Researcher: A tryptophan on one strand is the landmark of this site, on a cupin domain-containing protein from Actinomycetes.

The target sequence is: MQITRSTLTTVKGPRDWFTGDVWIDAVAAAPPPSRVSANLVHFTPGARTHWHRHPLSQTVFVTEGVGLCQRRGGPVEVIRPGDRVLFEADEEHWHGAAPDRLMVHLAINEGDADHDVVHWLSPVTDEEYAAAPATS

The starting minibinder is: DEEKKKELKELEDAIKSISDEDGPEEADKKFLEIHKKLKDLIKKYGIKDVKEIFKELLKVVEKRLKTISDKPKKEYAVLMLKFLLIFIKYVLSQ

This is the structural model for those sequences.
């Protein structure tokens, strides 16, 4: 049993992976042979991931604020606290905060046998992002 | 200088105005305003020259977070203050 106490230790999401200011707290990094990881991801208003995909899957669980997500070829969807999104293997997608709202979500990722977790793609352009529905 | 003191005072007052009674939309508007002003200071003075201002703002945020954190059911104000705390600490680490 390992207890990590609550602290404000966080890292800034790098610009290669995020647009806008994003802050990431590690929640779980399961020891071998497990390949599960989990992060609590804090998005400032308008901040979002780049397009990306996972070799296995990603689960996103929204805890605070109002978020947006989209799969490649689909509409932008609004996500709210309590919502759970499963992004399937190799499904290109992005997620982030609504333009005028903070958003926090838990992200649960699974690494494959080679410990690959994510493949980052291009930034989500302002034009793609602006297609989001109203989030009142 | 006198301009930096005015800018510090305005930001201190804005941070102190964060209320556990603010709804999410009002809290987000306050965060956006404060966050923009912090970014504008970095752009105006450069990251090294803003550190003295940011050290003072860190004290204000930490104090406000302590006083709010003793109350139940104030989660959005705490969230906003945590975002500010993280941002300020990041700048000070540069």
């Amino acid at each position: 049993m390992q207890i990590t106490r609550s602290t404000l230790t966080t890292v800034k999401g790098p610009r290669d992976w995020f647009t806008g200011d994003v802050w990431i707290d590690a929640v779980a990094a399961a020891p071998p042979p497990s390949r599960v990881s989990a992060n609590l991801v804090h998005f400032t208003p308008g901040a979002r991931t780049h397009w990306h995909r996972h070799p296995l899957s990603q689960t996103v669980f929204v805890t605070e604020g109002v978020g947006l997500c989209q799969r490649r070829g689909g509409p932008v969807e609004v996500i709210r606290p309590g919502d759970r999104v499963l992004f399937e293997a190799d499904e290109e997608h992005w997620h982030g905060a609504a333009p005028d709202r903070l958003m926090v979500h838990l992200a649960i990722n699974e690494g494959d046998a080679d410990h690959d977790v994510v493949h980052w793609l291009s930034p989500v352009t302002d034009e793609e992002y602006a297609a989001a529905p109203a989030t009142s | 200088d006198e301009e930096k003191k005015k800018e510090l005072k305005e930001l201190e007052d804005a941070i102190k105005s964060i209320s556990d009674e603010d709804g999410p939309e009002e809290a987000d508007k306050k965060f956006l305003e404060i966050h923009k002003k912090l970014k504008d200071l970095i752009k105006k003075y450069g990251i090294k020259d803003v550190k003295e201002i940011f050290k003072e703002l860190l004290k204000v945020v930490e104090k406000r977070l302590k006083t709010i954190s003793d109350k139940p059911k104030k989660e959005y104000a705490v969230l906003m203050l945590k975002f500010l705390l993280i941002f300020i600490k990041y700048v000070l680490s540069q």

How do they meet?

Modeller: Nothing here is measured in a lab: the structures and every effect are computed predictions. The binder's helix 4 lays F83, I86, F87 and Y90 against that tryptophan, the target's W23. On helix 2, F31 packs against target T44, P45 and L102, while D28 and K39 form salt bridges with target R101 and D21. Each binder mutant is compared with the template, the best design so far.

Researcher: What does I86F do?

Modeller: Predicted binding is much stronger, and this mutant becomes the template. The isoleucine on helix 4 touches target T10 and W23; phenylalanine keeps both and also reaches L8 and H42. A broad aromatic ring probably covers this patch better than a short, branched side chain.

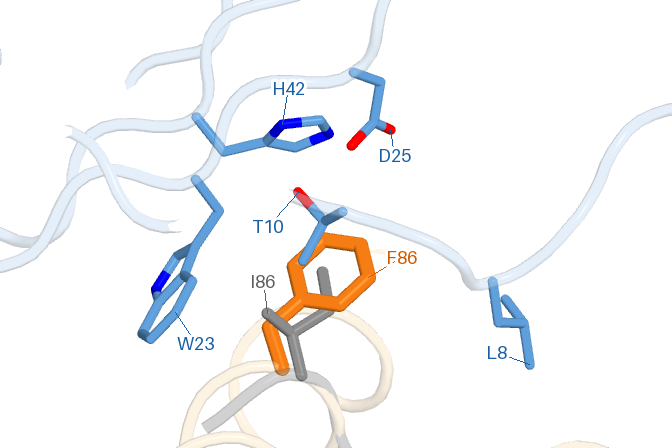
Binder I86F beside target L8, T10, W23, D25 and H42, with the old side chain gray, the new one orange and target residues blue. Dashes in these pictures mark polar contacts in a single prediction; some don't hold up in repeat predictions, and the text doesn't count them.

Researcher: And I47V+L65I?

Modeller: The predicted effect is positive, so both are carried forward. Neither helix 3 position holds a contact with the target, before or after. Elsewhere, binder L32 gains target D100, and binder E75 no longer sits near the like-charged target E64. Less repulsion may help, but any effect is indirect and neither mutation can be credited alone.

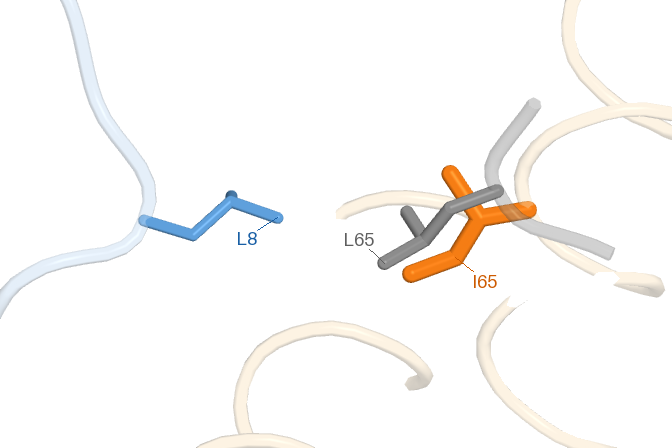
Binder L65I with target L8.

Researcher: What about L32W?

Modeller: Predicted affinity falls sharply, and the template stays. Leucine on helix 2 rests against target P45 and D100, whereas with tryptophan the model cannot place the binder reliably. The indole may be too bulky to fit against those loops.

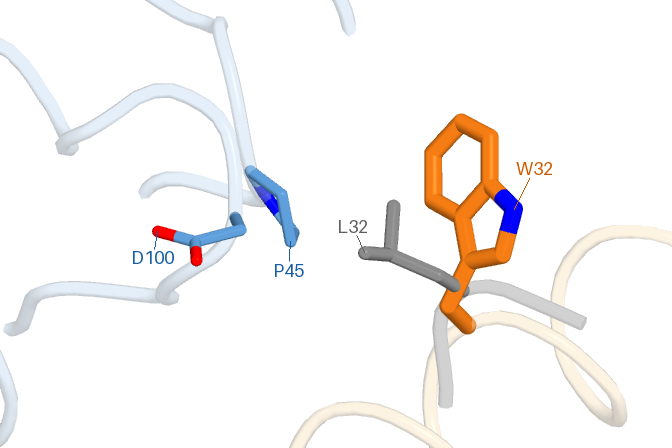
Binder L32W with target P45 and D100.

Researcher: How does P24Y fare?

Modeller: It is predicted to impair binding severely, and is dropped. The proline on helix 2 only grazes target R101, and the mutant has no dependable binding mode. So slight a contact explains little; tyrosine might crowd the target, or proline might shape the start of the helix.

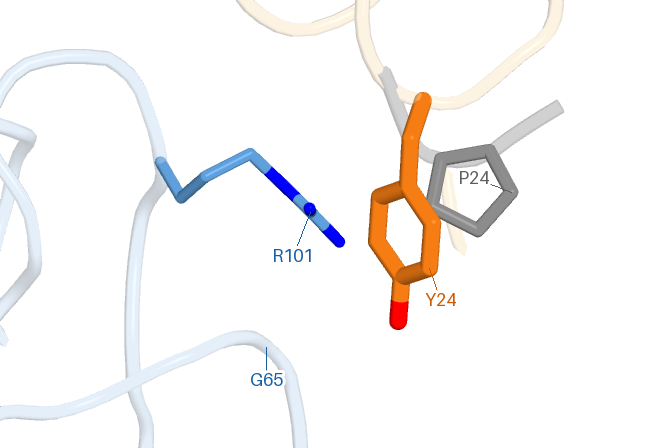
Binder P24Y with target G65 and R101.

Researcher: What happens with D22L+E25D?

Modeller: The predicted effect is strongly negative, so neither is kept. Binder loop position 22 stays clear of the target. On helix 2, E25 packs against target R101, and the shorter aspartate forms a salt bridge with it instead. Binder H35 and Y76 lose their packing, while L79 and F83 gain some. The new salt bridge does not guarantee a better design, though either mutation could be responsible.

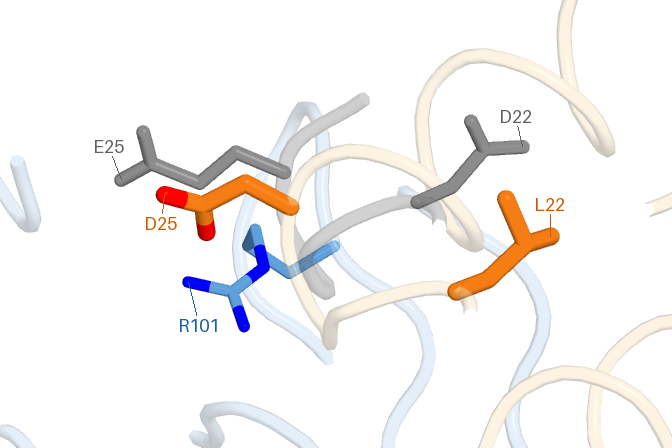
Binder E25D and D22L with target R101.

Researcher: And L32F+F86N?

Modeller: Predicted binding is far weaker, leaving the template unchanged. F32 keeps target P45 but loses D100. N86 still touches target T10 and W23 and hydrogen-bonds to the backbone of L8 and T10, but gives up the ring's packing on L8 and H42. Those bonds may be poor compensation for buried nonpolar surface, although the two mutations are not separated here.

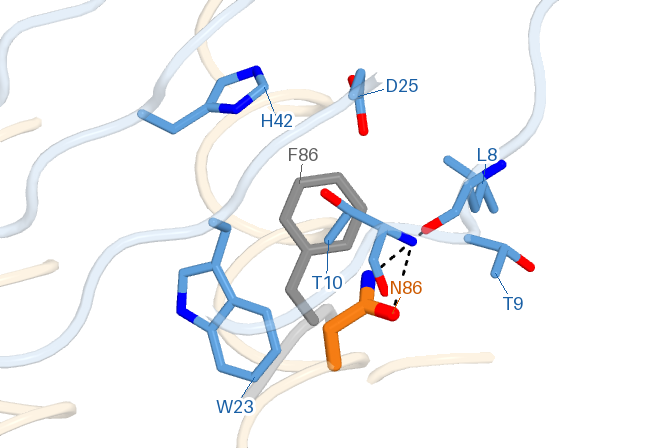
Binder F86N with target L8, T9, T10, W23, D25 and H42.

Researcher: What does D28L do?

Modeller: Predicted affinity drops steeply, and the aspartate stays. From helix 2, D28 packs against target R101 and L102, pairs with the arginine's charge and hydrogen-bonds to the L102 backbone. Leucine is similar in size but can make neither polar interaction, which likely explains why no convincing complex emerges.

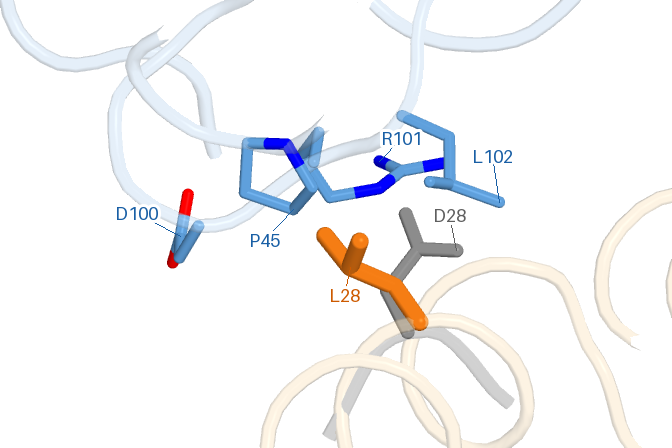
Binder D28L, laid onto the earlier design's pose, with target P45, D100, R101 and L102.

Researcher: How about F86S?

Modeller: The predicted effect is large and negative, so F86 remains. Its ring spans target L8, T10, W23 and H42, and with serine the binder's placement becomes uncertain. A small polar side chain presumably leaves that patch uncovered.

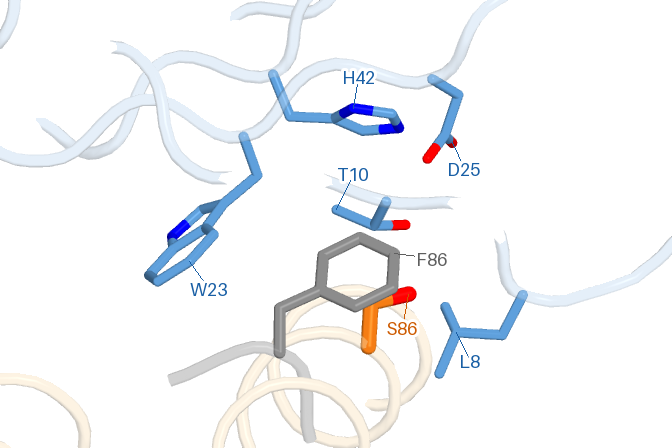
Binder F86S with target L8, T10, W23, D25 and H42.

Researcher: And Y76F?

Modeller: It is predicted to impair binding greatly, and is set aside. Tyrosine on helix 4 packs against target L102; phenylalanine makes no lasting contact. Binder L79 picks up L102, and E25 loses target R101. Only a hydroxyl is removed, and it has no modelled hydrogen bond to the target, so the contacts do not account for an effect this large.

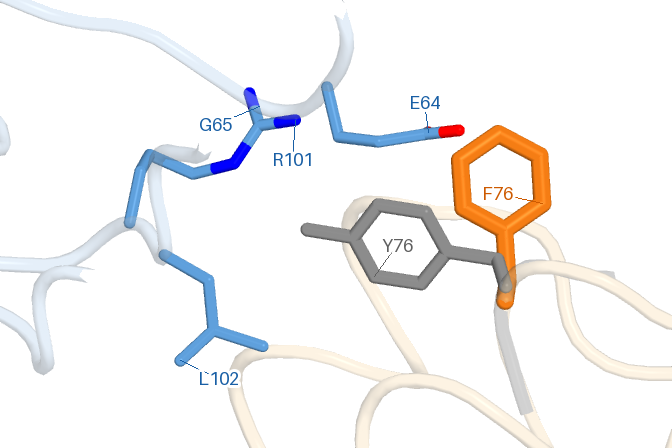
Binder Y76F with target E64, G65, R101 and L102.

Researcher: What about D28L+Y76F together?

Modeller: Predicted binding is much weaker, and the template stands. D28's grip on target R101 and L102 and Y76's packing on L102 give way to a complex too uncertain to read. Each mutation is unfavorable alone, and neither rescues the other.

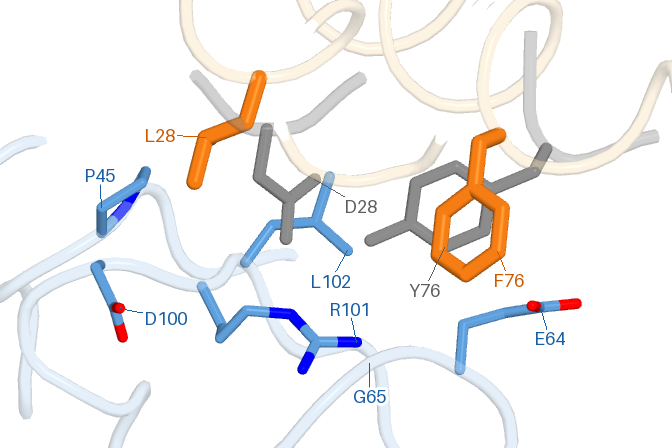
Binder D28L and Y76F with target P45, E64, G65, D100, R101 and L102.

Researcher: How does E7L+M80A fare?

Modeller: Predicted affinity rises, making this the new template. Position 7 on helix 1 has no stable target contact either way. M80 on helix 4 has none either, while alanine just brushes target L102. Binder L79 trades target V104 for L102, and binder Y76 and L32 lose L102 and D100, respectively. A smaller residue may let the helix settle differently, but E7L could contribute too.

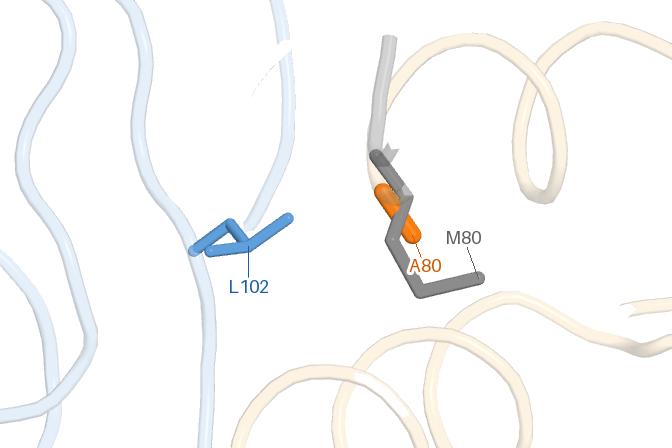
Binder M80A with target L102.

Researcher: And D28L+A80L?

Modeller: The predicted effect is heavily negative, and both are discarded. The template has D28 bonded to target R101 and L102, with A80 skimming L102; the mutant has no trustworthy arrangement. Since D28L alone does the same to the earlier template, this says little about leucine at 80.

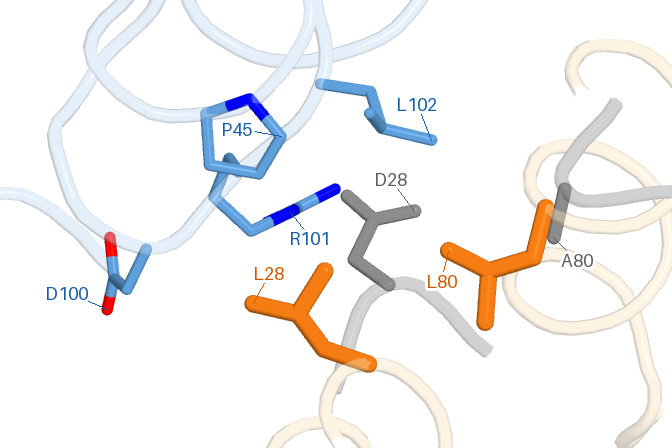
Binder D28L and A80L with target P45, D100, R101 and L102.

Researcher: What does H35N do?

Modeller: Predicted binding is essentially unchanged, and the template is retained. Histidine on helix 2 hydrogen-bonds to target D21 and packs against D21 and T44. Asparagine holds none of these contacts, while binder F83 gains target W23. The histidine's interactions appear dispensable, or are offset by that packing.

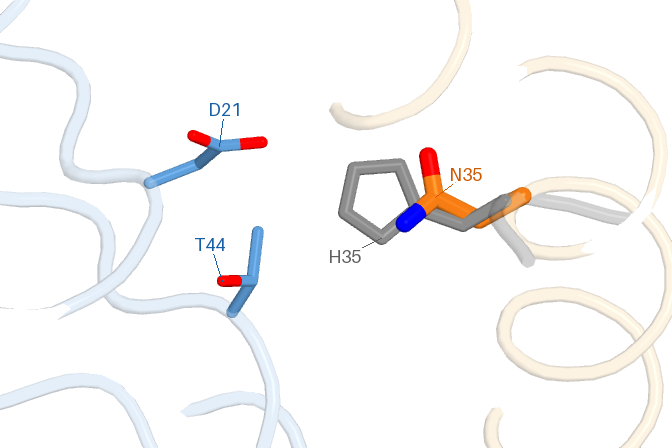
Binder H35N with target D21 and T44.

Researcher: What about A80M+K89R?

Modeller: The pair is predicted to impair binding, and is not kept. Methionine, like alanine, only brushes target L102, and binder L79 shifts from L102 back to V104. On helix 4, K89 has no regular partner, whereas arginine hydrogen-bonds to the backbone of target L8, which binder K82 and L85 now also touch. These additions bring no net gain. The result fits a preference for alanine at 80 without isolating it.

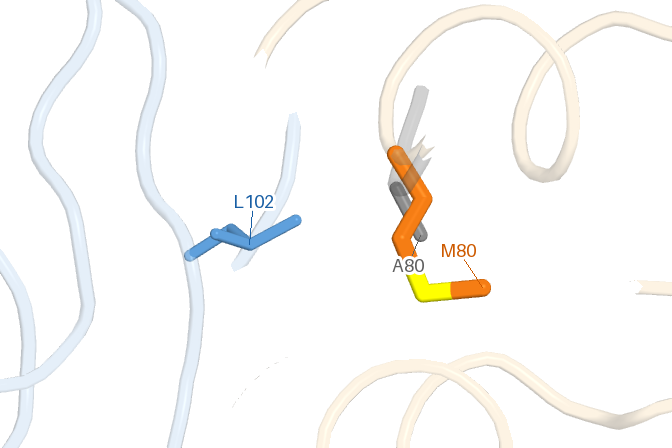
Binder A80M with target L102.

Researcher: And D28E+A80E?

Modeller: Predicted affinity falls a long way, so the template holds. D28's bonds to target R101 and L102 and A80's light touch on L102 are replaced by no reliable complex. Glutamate at 28 keeps the charge but may be too long for the backbone hydrogen bond, while at 80 it would put a charge beside a leucine. Either could be the cause.

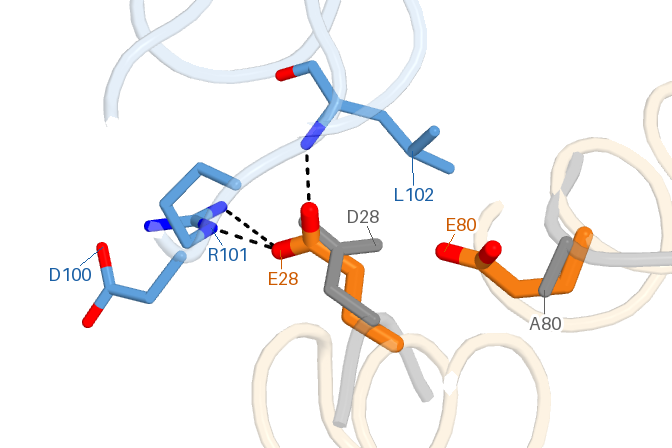
Binder D28E and A80E with target D100, R101 and L102.

Researcher: How does P24A+F86L fare?

Modeller: Predicted binding is weaker, and neither is adopted. Alanine grazes target R101 much as proline does. L86 keeps target T10 and W23 but loses the ring's packing on H42, which binder K82 now hydrogen-bonds instead. Leucine's shorter reach is a plausible cause, though P24A may share the blame.

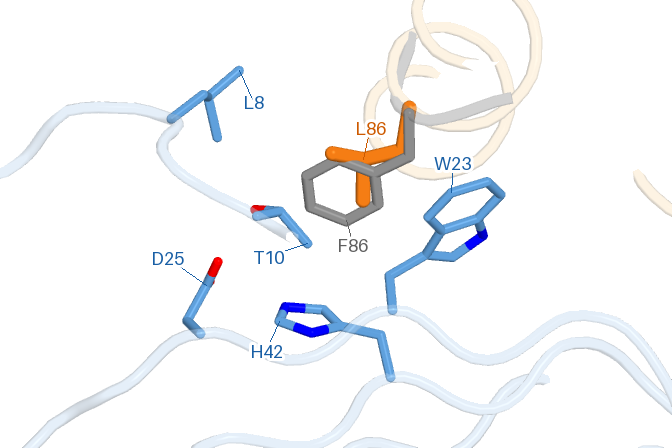
Binder F86L with target L8, T10, W23, D25 and H42.

Researcher: Which design leads overall?

Modeller: The one carrying E7L+I47V+L65I+M80A+I86F, with a confidently modelled interface and much stronger predicted binding than the start.

Its sequence is: DEEKKKLLKELEDAIKSISDEDGPEEADKKFLEIHKKLKDLIKKYGVKDVKEIFKELLKVVEKRIKTISDKPKKEYAVLALKFLLFFIKYVLSQ

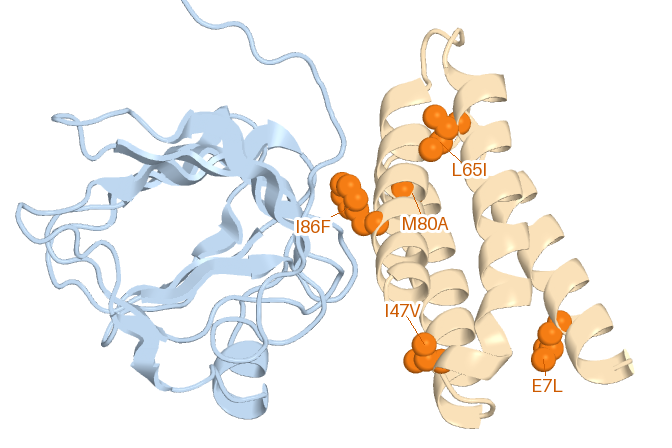
The whole final complex, with the target pale blue, the binder pale orange and side chains that differ from the start as orange spheres.

Researcher: So what does this target want from a binder?

Modeller: The predictions favor aromatic cover around target W23 and a short acidic side chain at target R101. Binder F86 spans target T10, W23 and H42, and D28 engages both R101 and the L102 backbone; these have the clearest support. F31, L79 and F83 pack around target L102, F87 and Y90 flank W23, and K39 pairs with D21, though none of these is varied.

The predictions also favor keeping binder P24, L32 and Y76 and, less certainly, alanine at 80, while position 35 tolerates asparagine. They argue against small or polar residues at 86, losing the aspartate at 28, bulky aromatics at 24 or 32, and assuming that an extra hydrogen bond or salt bridge makes a better design.